# Reshaping a minibinder against a Nisaea STAS domain protein

The surface that this binder covered on a STAS domain-containing protein from Nisaea was mostly helical, with hydrophobic side chains and small residues flanked by charged groups and neighbouring loops. The binder was a 73-residue miniprotein with four helices. All structures and binding outcomes here came from computation, not experiment.

Target sequence: MTIIVQSSNTDHDISICGAFDAALAFEAKSAFQLVIDAGGNVRLDMSKTDFIDSSGIGAIVFLYKRLVMQSRTLELHGVNGQPRDLIAMLRLDRAIPTNPLAA

Starting binder: ESFLRKLVRFLRSLSPRDQERFARGAARFNESMIRDYAEGPGELGRRLREFFKNNKIAARILRRILAEEEEDQ

Structure prediction before any mutation:
Amino acid sequence: MTIIVQSSNTDHDISICGAFDAALAFEAKSAFQLVIDAGGNVRLDMSKTDFIDSSGIGAIVFLYKRLVMQSRTLELHGVNGQPRDLIAMLRLDRAIPTNPLAA
Amino acid sequence: ESFLRKLVRFLRSLSPRDQERFARGAARFNESMIRDYAEGPGELGRRLREFFKNNKIAARILRRILAEEEEDQ
């Protein structure tokens, strides 16, 4: 179970390590809600995420919708392997910046 | 091609371990949260609804195939 939230200057870096499955998505929802309530933009680091399923996708979309409603941004960073393939199949990377170049 | 077939073909391209992880996760997926996750206009919303709608069906197909492959070995 590894969700790490690091906040700086009102922005947040959230790291998801391991399998982004139902168990982790359940834990992540609380952390995401705190970040949603705090304001600021969010970067989700998936460089150590080796698997994602429907629950993980749902958690990401939950976060994305809440941020967009407040004119805040979400970026997915370090997405690779199976998570990258699923995100691409769903065309989620067309809505959510995925592996963007450094700003 | 139907989204279900596309999803099953995608899942079959994964390693055996990831196929099992996906099938296990789909069995535990709470459909009551789909409304919050997939509600919305446009192409993204429609594609997400297709994904969540077909998720359990695809996992059930995958589990059957994996079980048959184990018995054939």

In the starting model, the binder's first helix lay against target Leu86, Met89 and Leu90, and its second against the target loop around Asp50 and Phe51. The third and fourth covered the target helix from Ser54 to Lys65, with the fourth also reaching target Leu90 to Leu92. Every swap was made in the binder, starting from the best design so far, called the parent.

## 1. Valine in place of Tyr37

Predicted affinity improved with valine in place of Tyr37, and the swap was kept. The tyrosine, in helix 3, had rested on target Gly58. Valine instead met target Val61 and Phe62, and its backbone hydrogen-bonded to target Lys65. A compact hydrophobic side chain apparently fitted this patch better.

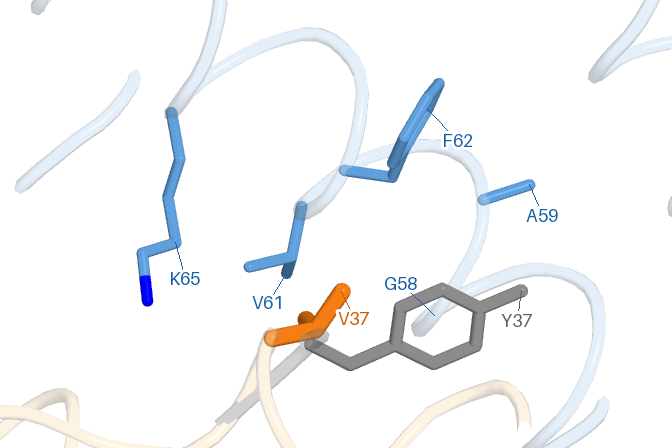
Valine (orange) in place of Tyr37 (gray), with target Gly58, Ala59, Val61, Phe62 and Lys65 in blue. Throughout, dashed lines are the polar contacts of just the one model drawn; only those that persist from model to model count as bonds in the text.

## 2. Tyrosine in place of Phe10

Tyrosine in place of Phe10 was classed as affinity-reducing in the model. This helix 1 ring still lay against target Asp85, Leu86 and Met89, and added hydrogen bonds to the side chain and backbone of target Gln82. The contacts did not explain the loss, although partly burying a hydroxyl can cost more than its bonds repay.

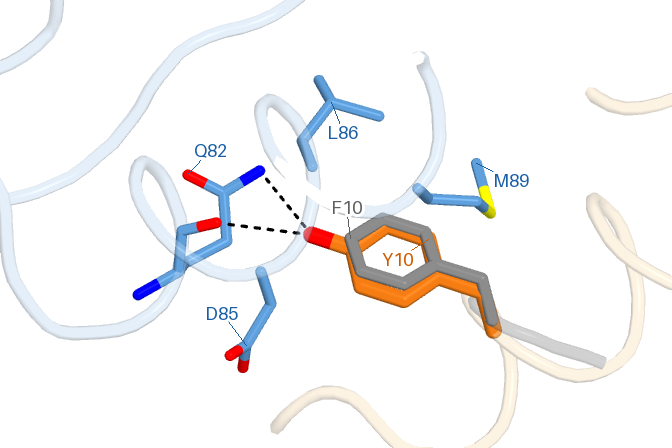
Tyrosine in place of Phe10, with target Gln82, Asp85, Leu86 and Met89.

## 3. Isoleucine in place of Phe3

Set against the parent, the variant with isoleucine in place of Phe3 had inferior predicted binding. Phenylalanine had reached from helix 1 to target Met89 and Leu90, whereas isoleucine held no steady contact, probably for lack of reach. New packing by binder Lys6 and Phe10 did not compensate.

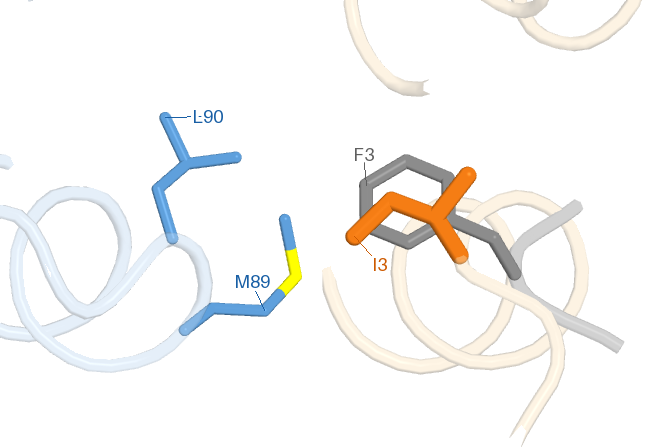
Isoleucine in place of Phe3, with target Met89 and Leu90.

## 4. Phenylalanine in place of Val37

Phenylalanine in place of Val37 was predicted to lose to the parent on binding. The ring touched target Gly58, Val61, Phe62 and Lys65, but the backbone hydrogen bond to that lysine disappeared. Tyrosine had lacked it too, suggesting that a bulky ring here kept the backbone from settling.

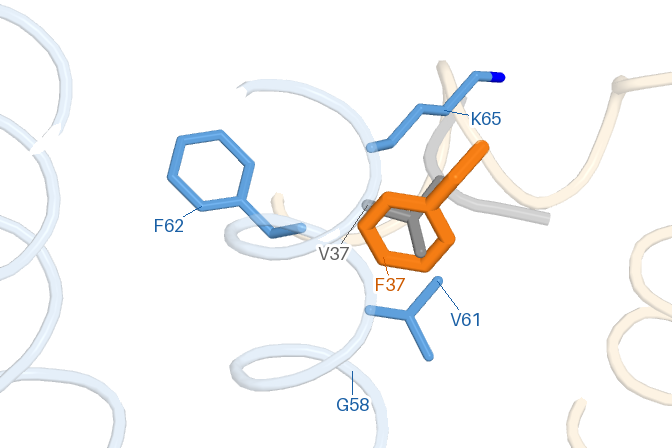
Phenylalanine in place of Val37, with target Gly58, Val61, Phe62 and Lys65.

## 5. Glutamate in place of Asp18, lysine in place of Gly25

Glutamate in place of Asp18, together with lysine in place of Gly25, had a strongly unfavorable computed effect on binding. In helix 2, Asp18 had leaned on target Phe51 and Gly25 had grazed target Asp53. The variant could not be placed confidently on the target. Lysine may have crowded a space suited to glycine, but neither swap was tested alone.

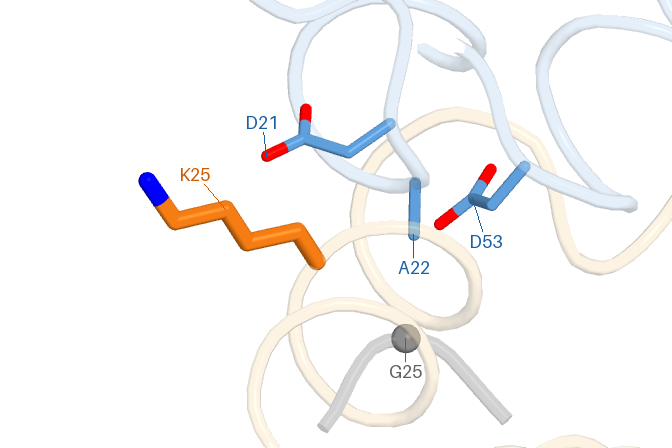
Lysine in place of Gly25, laid onto the parent's pose, with target Asp21, Ala22 and Asp53.

## 6. Tryptophan in place of Phe3, leucine in place of Asn55

The binding prediction for tryptophan in place of Phe3 plus leucine in place of Asn55 was a loss. Tryptophan still covered target Met89 and Leu90, while leucine, in helix 4, touched target Ser54 without asparagine's hydrogen bond. Among other changes, binder Arg21 lost its salt bridge to target Asp50. The missing polar bonds may have mattered, though the blame could not be assigned to either swap.

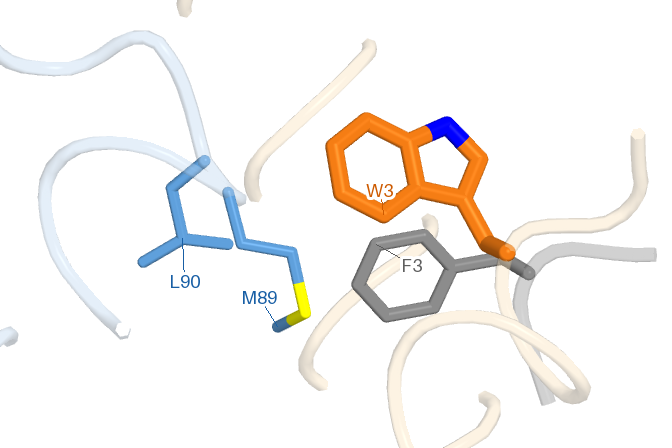
Tryptophan in place of Phe3, with target Met89 and Leu90.

## 7. Glycine in place of Glu71

With glycine in place of Glu71, predicted affinity barely departed from the parent's, and the swap was not kept. Neither residue made steady contact from the far end of helix 4, which probably explained the indifference.

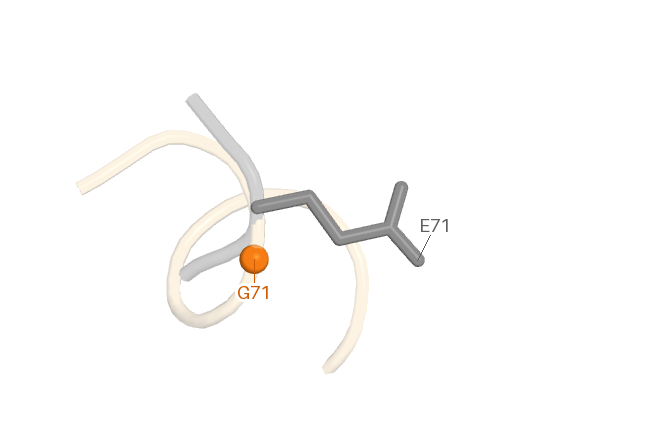
Glycine in place of Glu71, with no target residue close enough to draw.

## 8. Glutamate in place of Val37

The model classed glutamate in place of Val37 as severely affinity-reducing. Valine had nestled against target Val61 and Phe62, but no reliable bound arrangement emerged with glutamate. Pressing a carboxylate onto that hydrophobic patch was presumably too costly, even with target Lys65 nearby.

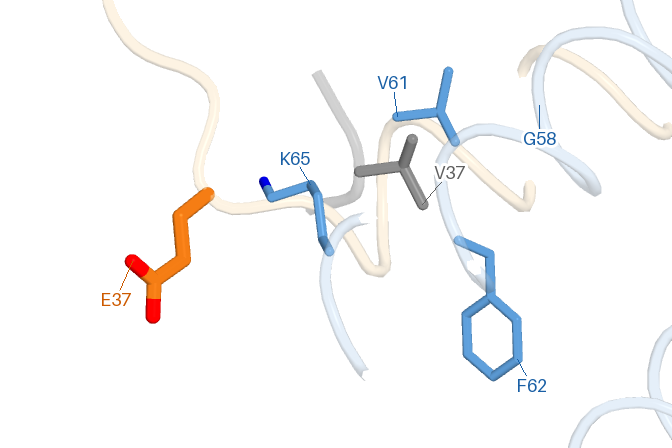
Glutamate in place of Val37, laid onto the parent's pose, with target Gly58, Val61, Phe62 and Lys65.

## 9. Glutamate in place of Phe22

Compared with the parent, glutamate in place of Phe22 gave far inferior computed binding. The helix 2 ring had lain against target Phe51 and Asp53, and without it the binder's placement became uncertain. The swap likely both removed aromatic packing and brought like charges together.

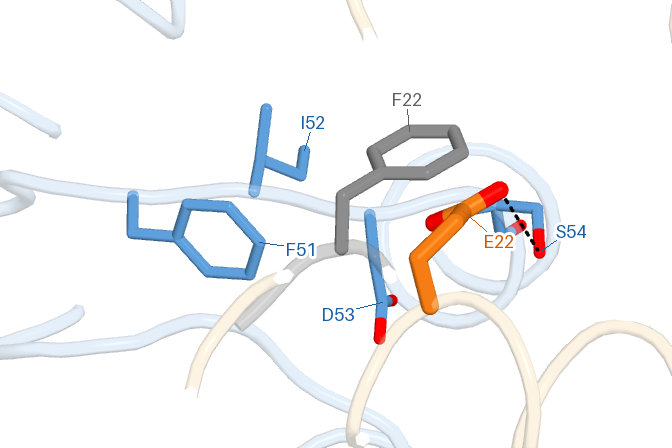
Glutamate in place of Phe22, with target Phe51, Ile52, Asp53 and Ser54.

## 10. Glutamate in place of Lys6

Glutamate in place of Lys6 was expected to beat the parent on binding, and was carried forward. Lysine had only brushed target Met89 from helix 1, whereas glutamate packed against it. Binder Arg47 also gained a hydrogen bond to that methionine's backbone, and binder Phe52 reached target Ile57. The benefit may have come from better seating overall.

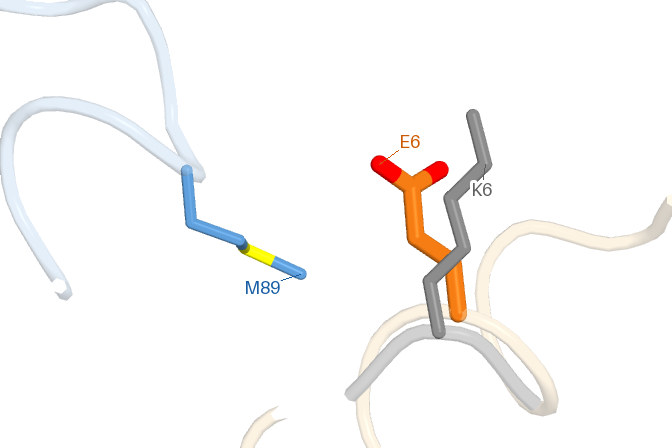
Glutamate in place of Lys6, with target Met89.

## 11. Valine in place of Phe29

Valine in place of Phe29 was unfavorable for modelled binding. From the loop after helix 2, phenylalanine had spanned target Ser54 and Ser55, but valine reached only Ser54. Other contacts shifted both ways, with binder Phe52 leaving target Ile57. A broad ring seemed the better cover for these small residues.

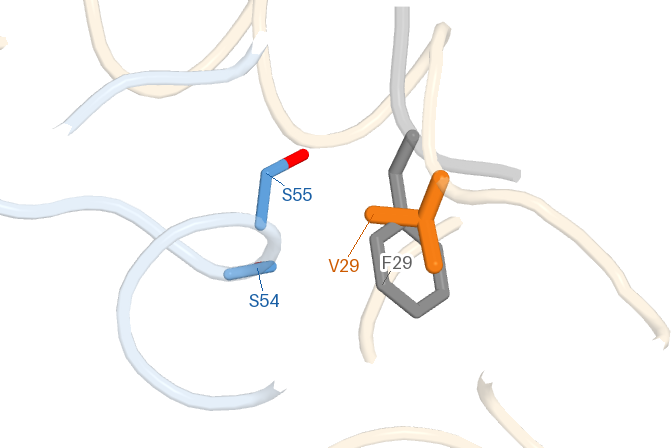
Valine in place of Phe29, with target Ser54 and Ser55.

## 12. Alanine in place of Glu6

For alanine in place of Glu6, the prediction was a loss of binding. The contact with target Met89 lapsed, binder Arg47 left target Leu90, and binder Phe52 left target Ile57 and Gly58. Since alanine also lacked the original positive charge, glutamate probably contributed something of its own, through reach or negative charge.

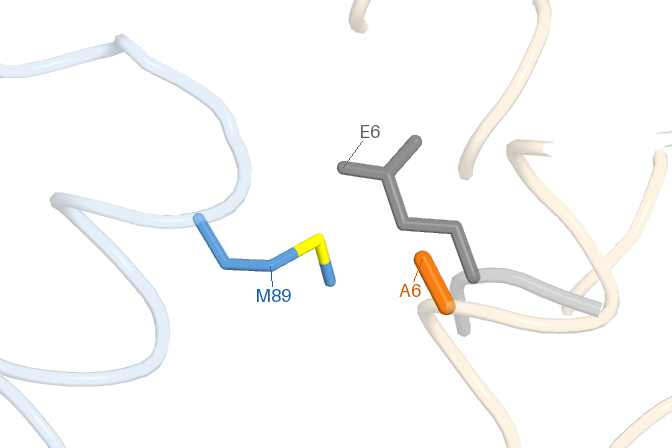
Alanine in place of Glu6, with target Met89.

## 13. Isoleucine in place of Phe52

Predicted affinity declined with isoleucine in place of Phe52. The helix 4 ring had covered target Ser54, Ile57 and Gly58, and isoleucine held none of them. Binder Val37 also lost its hold on target Phe62 and Lys65, and a new salt bridge from binder Glu6 to target Arg91 was not enough to compensate. The ring probably filled space left open by the target's glycine.

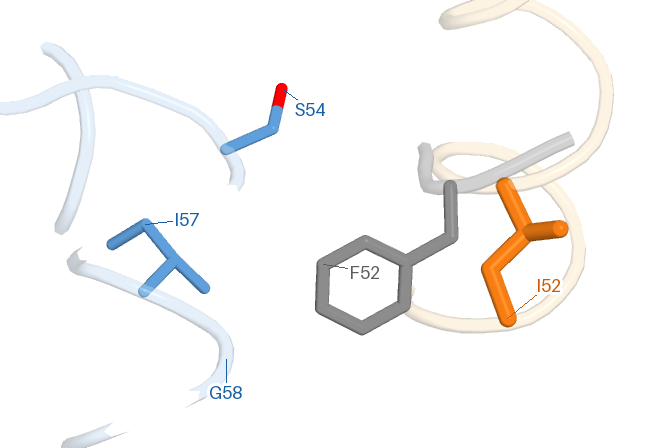
Isoleucine in place of Phe52, with target Ser54, Ile57 and Gly58.

## 14. Glutamate in place of Gly45

Glutamate in place of Gly45 was computed to enhance affinity, and this variant became the parent. Glycine had made no steady contact, while glutamate lay along target Lys65 and formed a salt bridge with it. That pairing, perhaps helped by a steadier helix 4, apparently outweighed losses that included the bridge from binder Glu43 to target Arg91.

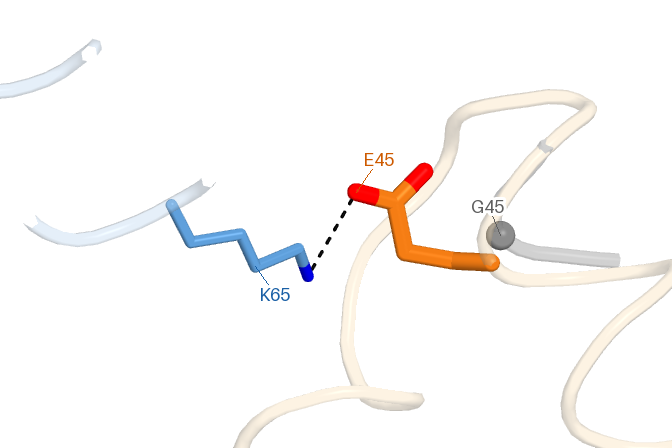
Glutamate in place of Gly45, with target Lys65.

## 15. Glutamate in place of Asp36, glutamine in place of Asn55

With glutamate in place of Asp36 and glutamine in place of Asn55, predicted binding was superior to the parent's, and both swaps were kept. In helix 3, Glu36 just grazed target Phe62, where aspartate had had no steady partner. Gln55 preserved the hydrogen bond to target Ser54. Some contacts elsewhere lapsed, so the gain had no clear structural explanation, and neither swap could be credited alone.

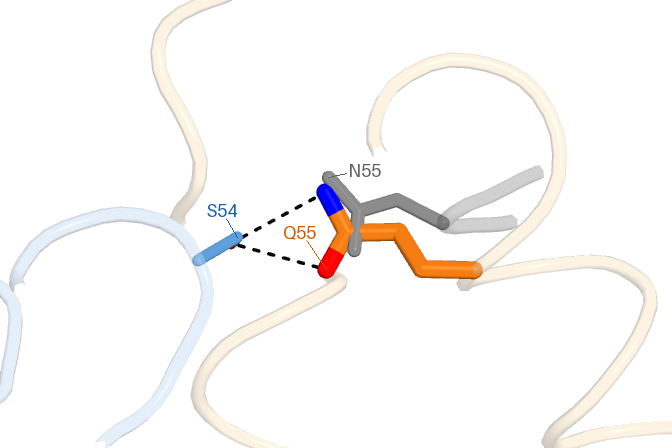
Glutamine in place of Asn55, with target Ser54.

## 16. Serine in place of Glu39

Serine in place of Glu39 roughly tied with the parent on predicted binding, and was not kept. Both residues only skimmed target Lys65 from the loop after helix 3, so this charge seemed to matter little. Closer packing of binder Glu36 on target Phe62 brought no evident benefit.

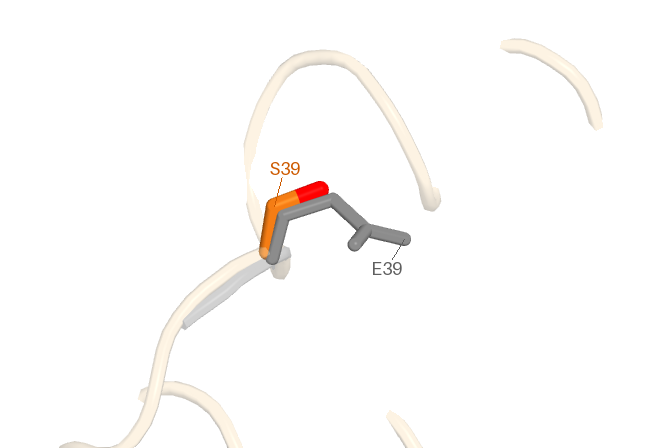
Serine in place of Glu39, with no target residue close enough to draw.

## 17. Lysine in place of Glu45

The computed effect of lysine in place of Glu45 on binding was unfavorable. Both the packing and the salt bridge with target Lys65 vanished, as would be expected between like charges. New backbone hydrogen bonds from binder Glu36 and Glu39 to that target lysine did not make up the difference, which supported a role for the charge pair.

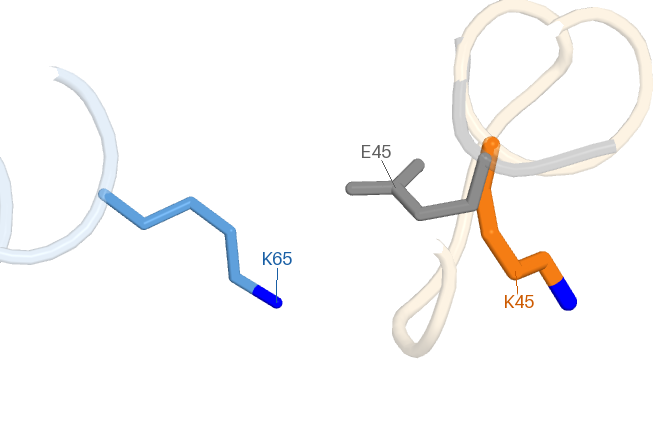
Lysine in place of Glu45, with target Lys65.

## The final design and what the target wants

The best design was variant 15, carrying Glu6, Glu36, Val37, Glu45 and Gln55. Its predicted binding was far better than that of the starting design, and its interface was modelled with confidence.

Final binder: ESFLRELVRFLRSLSPRDQERFARGAARFNESMIREVAEGPGELERRLREFFKNQKIAARILRRILAEEEEDQ

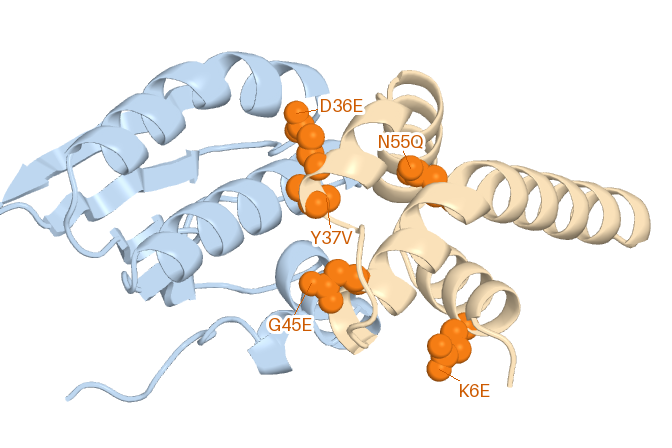
The final complex, with the target pale blue, the binder pale orange and side chains that differ from the start as orange spheres.

The predictions favored a broad aromatic face on the binder. Phe3 and Phe10 covered the patch around target Met89, Phe22 met target Phe51, and Phe29 and Phe52 lay over target Ser54. Every replacement tried at these positions fared worse. The binder's own Phe51, against target Ser54, Ile57, Leu86 and Leu90, also looked central but was never varied. The same held for binder Leu44, Leu48 and the salt-bridging Arg21.

Around that face, the predictions favored a compact hydrophobic residue at binder position 37 for target Val61 and Phe62, an acid at 45 for target Lys65, and glutamate at 6, although its packing on target Met89 did not persist in the final model. A hydrogen-bonding amide at binder position 55 seemed to suit target Ser54, but that evidence came only from paired swaps. Binder positions 39 and 71 tolerated the changes tried.

The models argued against trading the interface rings for smaller branched side chains, adding a hydroxyl at binder position 10, or placing a ring at 37 or a positive charge at 45. The largest predicted losses came with acids at the hydrophobic positions 22 and 37, and with the paired enlargement of positions 18 and 25.